The target was a bacterial acylphosphatase: MKAYHLLIKGHVQGVGYRNAMEWTAHRLGVKGWVRNRKEGTVEAVVEGNDASVARLLKWCWQGPPNAYVTAIEETEQAPEGLQGFVRKPTV

The starting nanobody, numbered sequentially along its chain, was: EVKLVESGGGLVQPGGSLRLSCAASGSLSSLLVVGWYRQTPGKQRDLVADIVDEKYALYGDSVKGRFTISRDNTKNTVYLQMNSLKPEDTAVYYCYGFKLSTPIYWGQGTQVTVSS

Modelled complex:
Amino acid sequence: MKAYHLLIKGHVQGVGYRNAMEWTAHRLGVKGWVRNRKEGTVEAVVEGNDASVARLLKWCWQGPPNAYVTAIEETEQAPEGLQGFVRKPTV
Amino acid sequence: EVKLVESGGGLVQPGGSLRLSCAASGSLSSLLVVGWYRQTPGKQRDLVADIVDEKYALYGDSVKGRFTISRDNTKNTVYLQMNSLKPEDTAVYYCYGFKLSTPIYWGQGTQVTVSS
């Protein structure tokens, strides 16, 4: 099991990033959450088996078709036993 | 920096087979995920298959059961065995690799054409 906190930077808001990440996480069986931040970034926590998390982290660099990711800050954390993958309110 | 070089593309009849190869500069072990996308003109790249480590393969729905991804550590190469090819498989096939905290590495692509 692996878990990461992510801060995703670039042109990543207003392009369907959160919705695409939610769908991708569900397909991969990755748990966690995603939200926009007011400074223009996308923040997420991802948790799951090592292979599925690796694939989601790879996808995060791709994003949906109109996204342009310039950097991702990743911080490993202990798995929390999160259930589902949800969108959270903008902060 | 990692460089990826594809080979093995070409023209094949429907029902035929091809084996694509992707050679990595340096060690494949530095890449957490390696695999293949394909692209037809005017469309986004679609995932064909990838593999995590040497054993956790994932396939796109349209190729599952027909394509097999594998990795040869002694040759530093990833393979895509493509069987029962259909005209719909015609595309440019791109090798890719991913390691943490870096953008995805892409090859230059190899053309696969399935036609009579």

All structures and outcomes described here were computed rather than measured, with each predicted complex scored at its interface.

The first step was Ser29→Ala/Leu58→Met in the binder. Ser29, in CDR1, had no stable contact with the target, while Leu58, in CDR2, rested against target Arg55. The variant scored level with the starting design, which remained the template for further edits. Ala29 also stayed clear of the target, and Met58 kept the Arg55 contact while reaching target Leu28, to no evident benefit.

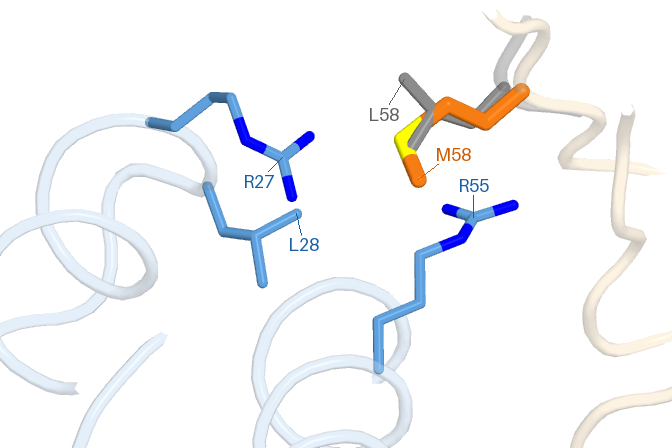
Leu58→Met beside target Arg27, Leu28 and Arg55, with the old side chain in gray, the new one in orange and target residues in blue. These views use one predicted model apiece and draw its polar contacts as dashes; some don't hold up in repeat predictions, and the text doesn't count them.

Next came Asp50→Lys/Tyr96→Trp. The binder's Asp50, in CDR2, had formed a salt bridge with target Arg55, and Tyr96, in CDR3, had lain against target Lys58. This pair scored far below the template and could not be placed reliably on the target. Lysine would replace attraction to the arginine with repulsion, a plausible cause, although the bulkier tryptophan may also have contributed.

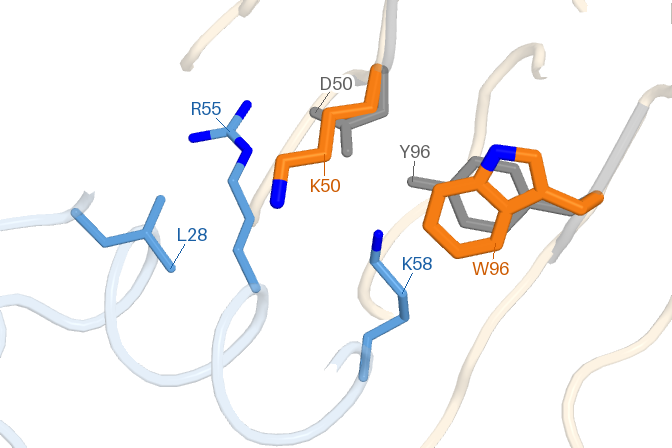
Asp50→Lys/Tyr96→Trp overlaid on the template's pose, with target Leu28, Arg55 and Lys58.

Pro103→Lys/Ile104→Lys altered neighbouring CDR3 residues. Both had touched target Trp61, and Ile104 also met target Lys58 and Gln62. The result fell far below the template, with no dependable model of the complex. Positive charges were probably poorly suited to a patch formed by an aromatic ring and a lysine.

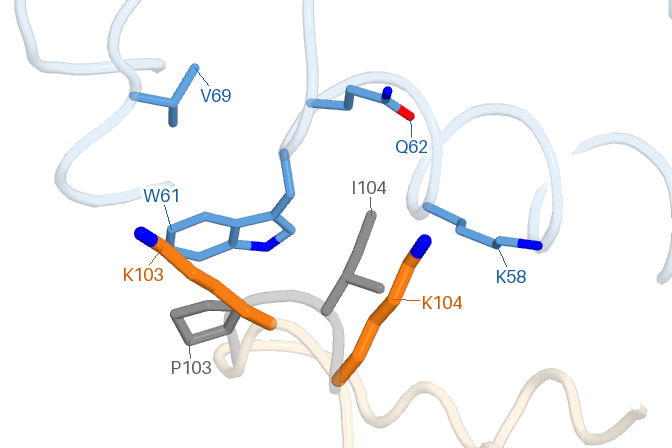
Pro103→Lys/Ile104→Lys near target Lys58, Trp61, Gln62 and Val69.

In Tyr56→Glu/Pro103→Trp, the CDR2 tyrosine had contacted target Ala51 and made a backbone hydrogen bond to target Arg55, while the proline lay against target Trp61. The design scored far below the template, and its binding mode was uncertain. Glutamate should complement the arginine's charge, so its shape, or the exchange of a compact proline for a large ring, was the likelier problem.

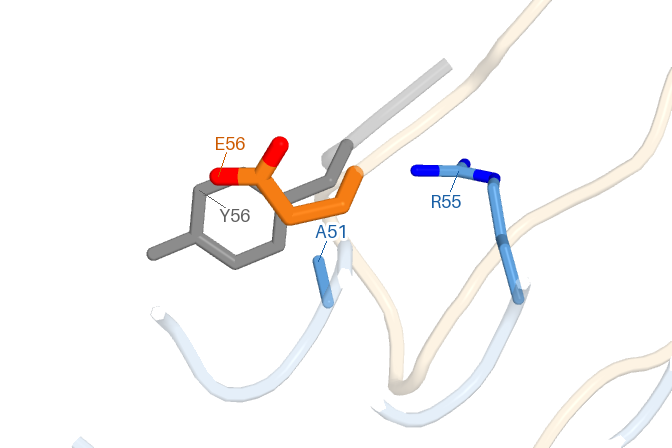
Tyr56→Glu beside target Ala51 and Arg55.

Leu32→Lys/Val33→Glu placed charges at two CDR1 positions that had both leaned on target Ala54. The variant scored above the template and replaced it. Lys32 kept the Ala54 contact and formed a salt bridge with target Asp50, while Glu33 lay along target Lys58 and paired with its charge. Elsewhere in the binder, Tyr96 gained a hydrogen bond to Lys58, Leu100 reached Ala54, Ile104 lost target Gln62, and Asp53 came near the like charge of target Asp50. Matching opposite charges on this target helix probably explained the gain, though the two edits could not be credited separately.

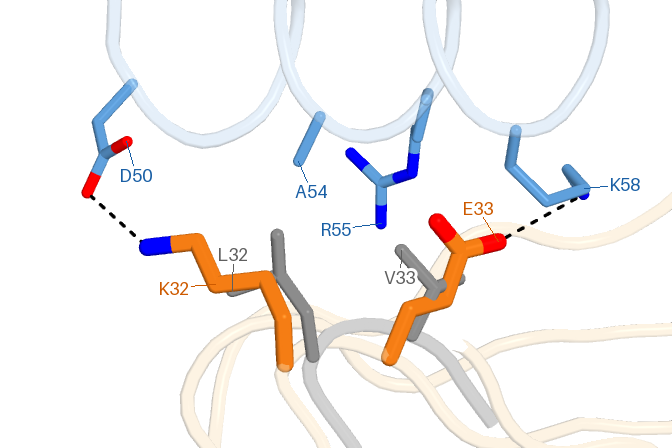
Leu32→Lys/Val33→Glu with target Asp50, Ala54, Arg55 and Lys58.

On this template, Asp53→Thr/Thr102→Ile replaced the CDR2 aspartate near target Asp50 and a CDR3 threonine that made a backbone hydrogen bond to target Trp61. It scored far below the template and yielded no trustworthy pose. The earlier contacts did not explain this, since removing a like charge should help and a backbone bond needs no particular side chain.

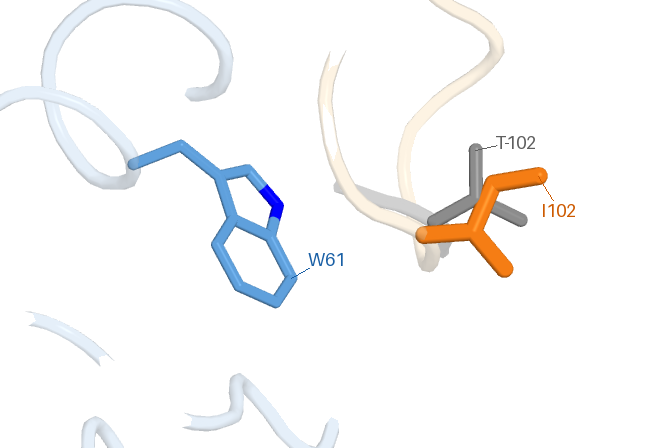
Thr102→Ile beside target Trp61.

The following step was Tyr56→Asp/Ser101→Lys. Tyr56 had held its backbone hydrogen bond to target Arg55, and Ser101, in CDR3, had been hydrogen-bonded to target Glu74. This design scored above the template, and both edits were carried forward. Asp56 preserved the backbone bond and added a salt bridge to Arg55. Lys101 rested against Glu74 without the serine's hydrogen bonds or a salt bridge, and binder Leu100 lost its contact with target Ala54. The new ion pair at Arg55 was a likely source of the gain, but it was not tested alone.

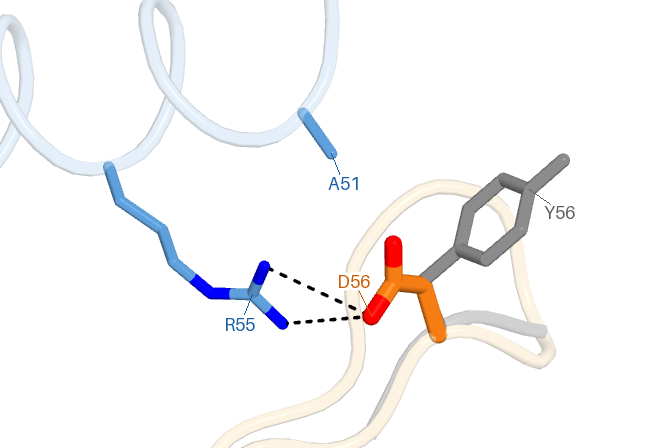
Tyr56→Asp beside target Ala51 and Arg55.

Asp56→Glu/Leu100→Tyr lengthened the acid paired with target Arg55 and enlarged a CDR3 residue that only grazed target Tyr4, Leu57 and Glu74. The score dropped far below the template's, and the binder's position was unresolved. Glutamate at 56 had now fared poorly twice, suggesting that charge alone was insufficient there, although each case included a bulky second edit.

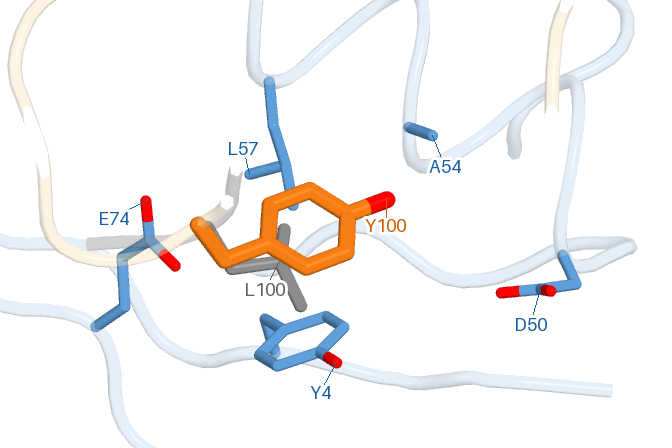
Leu100→Tyr overlaid on the template's pose, with target Tyr4, Asp50, Ala54, Leu57 and Glu74.

Thr102→Lys/Ile104→Pro changed the threonine bonded through its backbone to target Trp61 and the isoleucine lying against target Lys58 and Trp61. The variant scored about even with the template and was not adopted. Lys102 only brushed Trp61, while Pro104 stayed against that ring but left Lys58. Binder Lys101 gained a hydrogen bond to the backbone of target Glu74, and framework Tyr37 lost its hold on target Gln62. The gains and losses may have offset one another, and neither original side chain appeared indispensable.

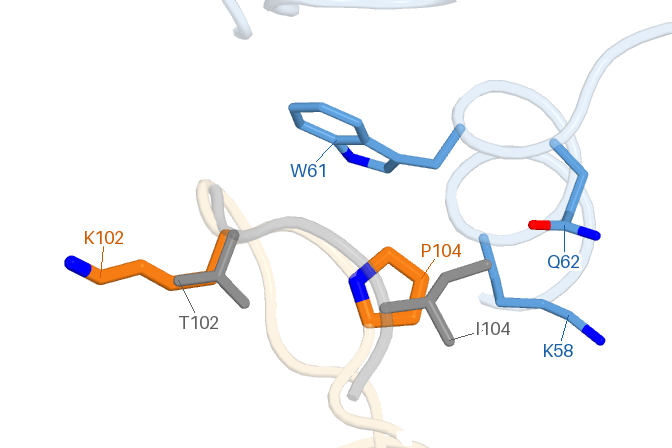
Thr102→Lys/Ile104→Pro near target Lys58, Trp61 and Gln62.

Val52→Ala/Phe98→Pro shrank two hydrophobic residues. Val52, in CDR2, had touched target Ala51 and Arg55, and Phe98, in CDR3, had nestled among target Leu57, Lys58 and Trp61. The pair scored far below the template, without a credible docked structure. Both edits removed nonpolar surface, and proline may also have distorted the start of the loop.

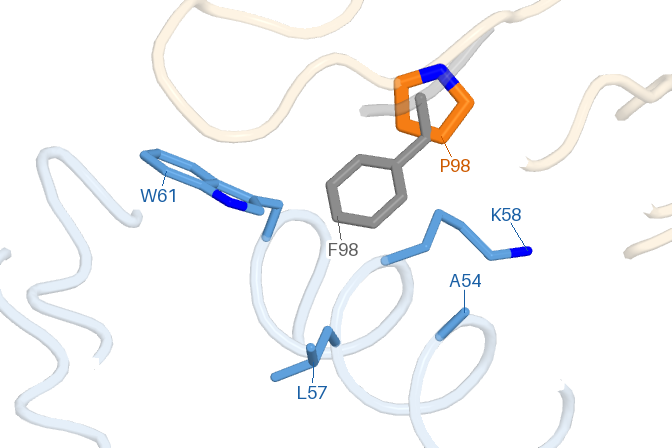
Phe98→Pro overlaid on the template's pose, with target Ala54, Leu57, Lys58 and Trp61.

With Glu33→Gln/Ile104→Thr, the acid bridging to target Lys58 became neutral, and the isoleucine against target Lys58 and Trp61 became more polar. This also scored far below the template and left the complex ill defined. Weakening electrostatic and nonpolar contacts with the same lysine at once may have been too costly.

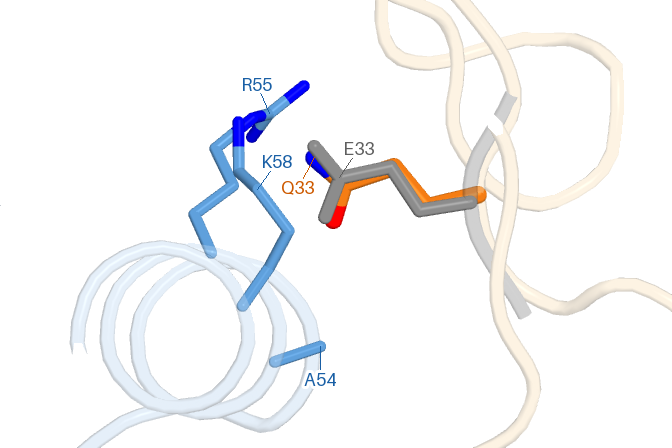
Glu33→Gln overlaid on the template's pose, with target Ala54, Arg55 and Lys58.

Phe98→Ile/Lys101→Asn replaced the ring set among target Leu57, Lys58 and Trp61, along with the lysine touching target Glu74. The design landed far below the template, and no reliable pose emerged. Isoleucine is hydrophobic but may have lacked the ring's breadth and reach, although an effect of Asn101 could not be excluded.

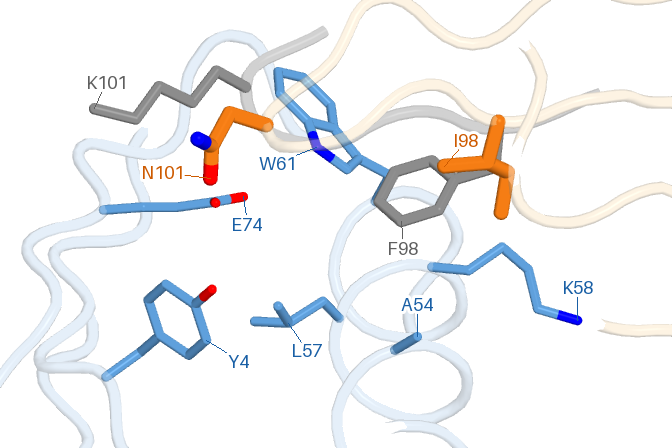
Phe98→Ile/Lys101→Asn overlaid on the template's pose, with target Tyr4, Ala54, Leu57, Lys58, Trp61 and Glu74.

Val52→Met/Pro103→Trp enlarged the valine against target Ala51 and Arg55 and the proline against target Trp61. It scored far below the template, again with an uncertain placement. Either site may have lacked room, and losing proline could also have loosened CDR3.

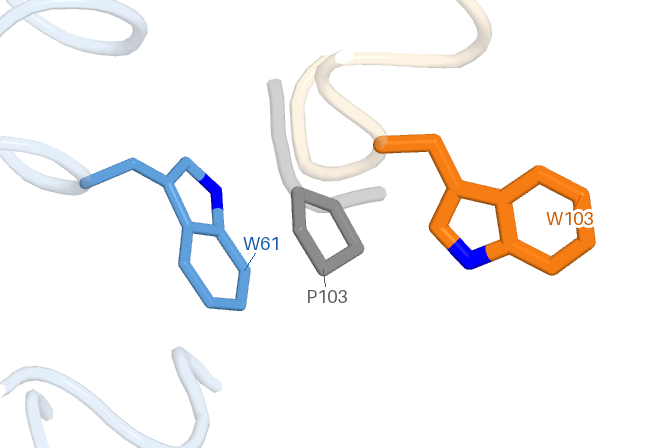
Pro103→Trp overlaid on the template's pose, with target Trp61.

In Glu33→Ile/Leu58→Met, the glutamate had been paired with target Lys58, and the binder's Leu58 had touched target Arg55. The score was on a par with that of the template, which was retained. Ile33 lay against target Ala54 and Arg55, and Met58 again reached target Leu28. Binder Asp56 and Ile104 picked up contacts with target Ala51 and Gln62, respectively, while binder Asp50 sat less closely against Arg55. Framework Gln44 and Arg45 lost their hydrogen bonds to target Gly63 and Gln62. Nonpolar contact apparently compensated for the missing salt bridge, so charge at 33 was not essential.

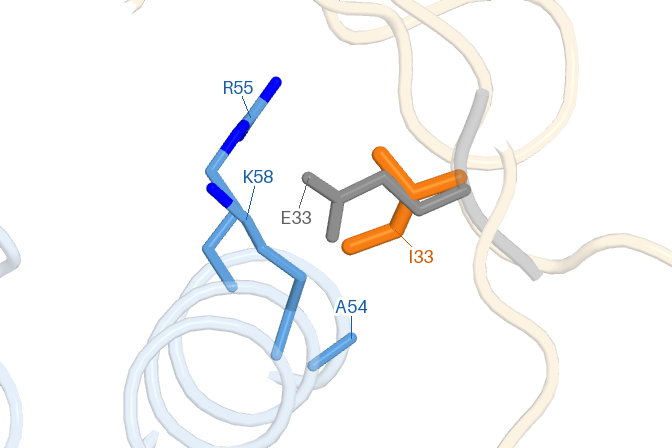
Glu33→Ile with target Ala54, Arg55 and Lys58.

Lys32→Asn/Ile104→Val shortened the lysine that bridged to target Asp50 and touched target Ala54, and trimmed the isoleucine against target Lys58 and Trp61. The variant scored far below the template. Asn32 had no lasting target contact, and Val104 kept Lys58 but no longer reached Trp61. Framework contacts with target Gln62 and Gly63 also receded, although binder Asp56 gained target Ala51. The loss probably reflected shorter side chains withdrawing from two separate parts of the site.

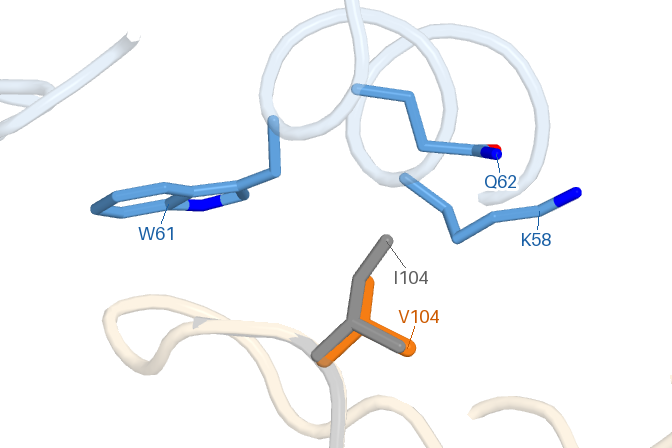
Ile104→Val near target Lys58, Trp61 and Gln62.

Glu33→Gln/Lys101→Leu removed the charges facing target Lys58 and Glu74. Its score lay far below the template's. Gln33 touched target Arg55 and Lys58 without a salt bridge, and Leu101 remained against Glu74. Binder Leu100 gained target Ala54 and Leu57, and Asp56 gained target Ala51, but the same framework contacts receded. Glutamine may have offered neither glutamate's charge nor isoleucine's nonpolar surface, and leucine was probably a poor neighbour for an acid.

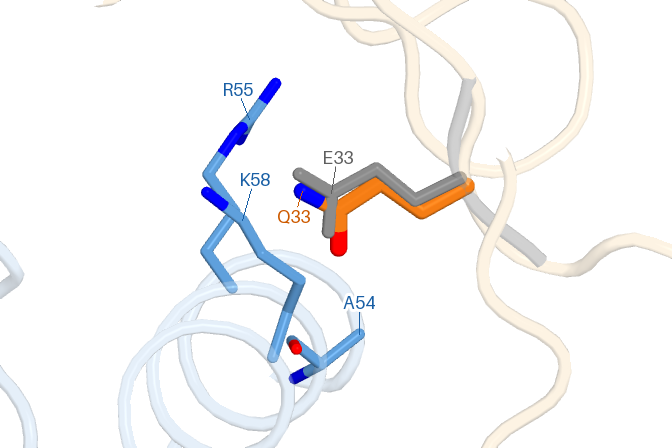
Glu33→Gln with target Ala54, Arg55 and Lys58.

Lys32→Tyr/Thr102→Pro exchanged the lysine paired with target Asp50 and the threonine whose backbone bonded to target Trp61. The design scored far below the template and had no well-supported pose. Tyrosine could not keep the salt bridge, and proline would restrict the CDR3 backbone. Because leucine at 32 and lysine at 102 had been tolerated, ring bulk or backbone strain may have mattered more than the lost bonds.

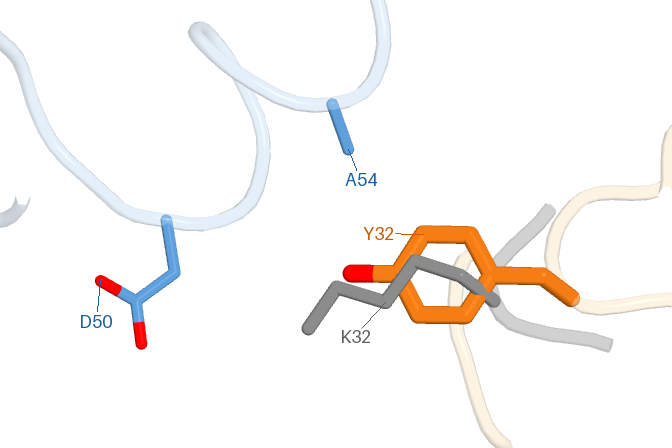
Lys32→Tyr beside target Asp50 and Ala54.

Leu100→Lys/Pro103→Arg put positive charges in place of the leucine skimming target Tyr4, Leu57 and Glu74 and the proline against target Trp61. This pair came in far below the template. Neither new side chain held a consistent target contact, and the framework hydrogen bonds to target Gln62 and Gly63 disappeared. Long, flexible side chains apparently could not reproduce the proline's compact fit or exploit the nearby glutamate.

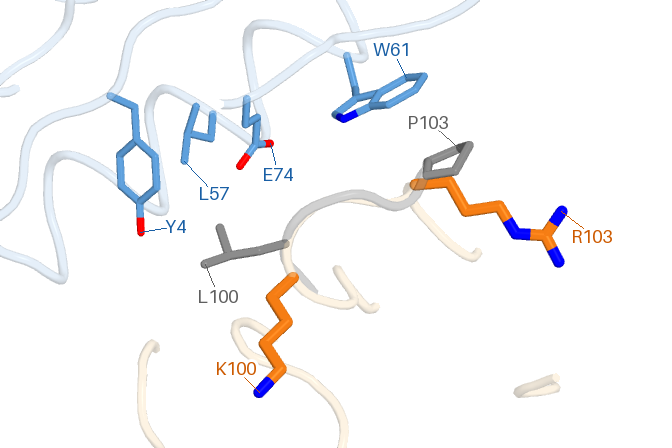
Leu100→Lys/Pro103→Arg with target Tyr4, Leu57, Trp61 and Glu74.

Glu33→Gln/Pro103→Lys changed the salt-bridge partner of target Lys58 and the proline against target Trp61. The variant scored far below the template. Gln33 again touched target Arg55 and Lys58 without an ion pair, and Lys103 made only slight contact with Trp61. Binder Asp56 and Ile104 gained target Ala51 and Gln62, respectively, while framework contacts with Gln62 and target Gly63 receded. Both edits probably cost something, as every design carrying Gln33 or lacking Pro103 had scored poorly, though always with a second edit.

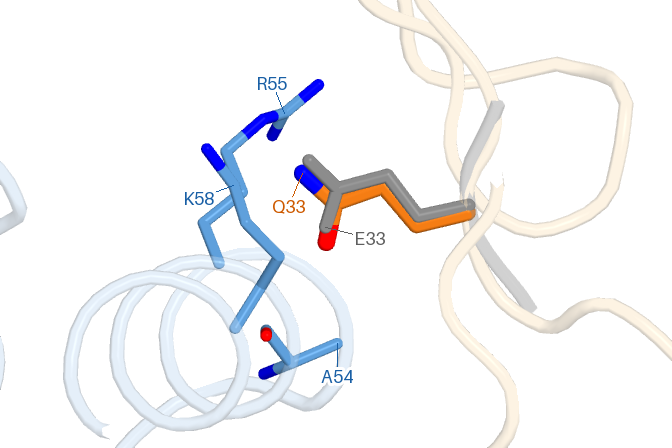
Glu33→Gln with target Ala54, Arg55 and Lys58.

The best design overall carried Leu32→Lys/Val33→Glu/Tyr56→Asp/Ser101→Lys, scored above the starting nanobody and had a confidently predicted interface: EVKLVESGGGLVQPGGSLRLSCAASGSLSSLKEVGWYRQTPGKQRDLVADIVDEKDALYGDSVKGRFTISRDNTKNTVYLQMNSLKPEDTAVYYCYGFKLKTPIYWGQGTQVTVSS

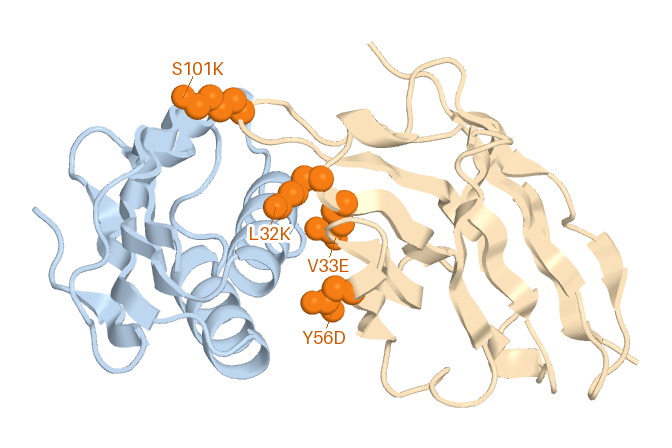
The final complex, with the target in pale blue, the binder in pale orange and side chains that differ from the start as orange spheres.

Overall, the predictions favored complementary charges along the target helix running from Asp50 to Gln62. The binder's Lys32 paired with target Asp50, its Asp50 and Asp56 with target Arg55, and its Glu33 with target Lys58, although isoleucine was a workable alternative at 33. They also favored close nonpolar contact: an aromatic Phe98 among target Leu57, Lys58 and Trp61, a compact Pro103 and an isoleucine or proline at 104 against Trp61, and a modestly sized Val52 against target Ala51 and Arg55. Binder position 58 accepted leucine or methionine, and Lys101 was accommodated beside target Glu74. Framework Tyr37, Gln44 and Arg45 supported the contact around target Lys58, Gln62 and Gly63, and binder Asp61 paired with target Arg27, but these positions were never edited.

The predictions disfavored a positive charge at binder position 50, asparagine or tyrosine at 32, glutamine at 33, glutamate at 56, loss of the ring at 98, and large or charged replacements for Pro103. Because every step combined two edits, these preferences were inferences from paired changes and from the patterns that recurred across them.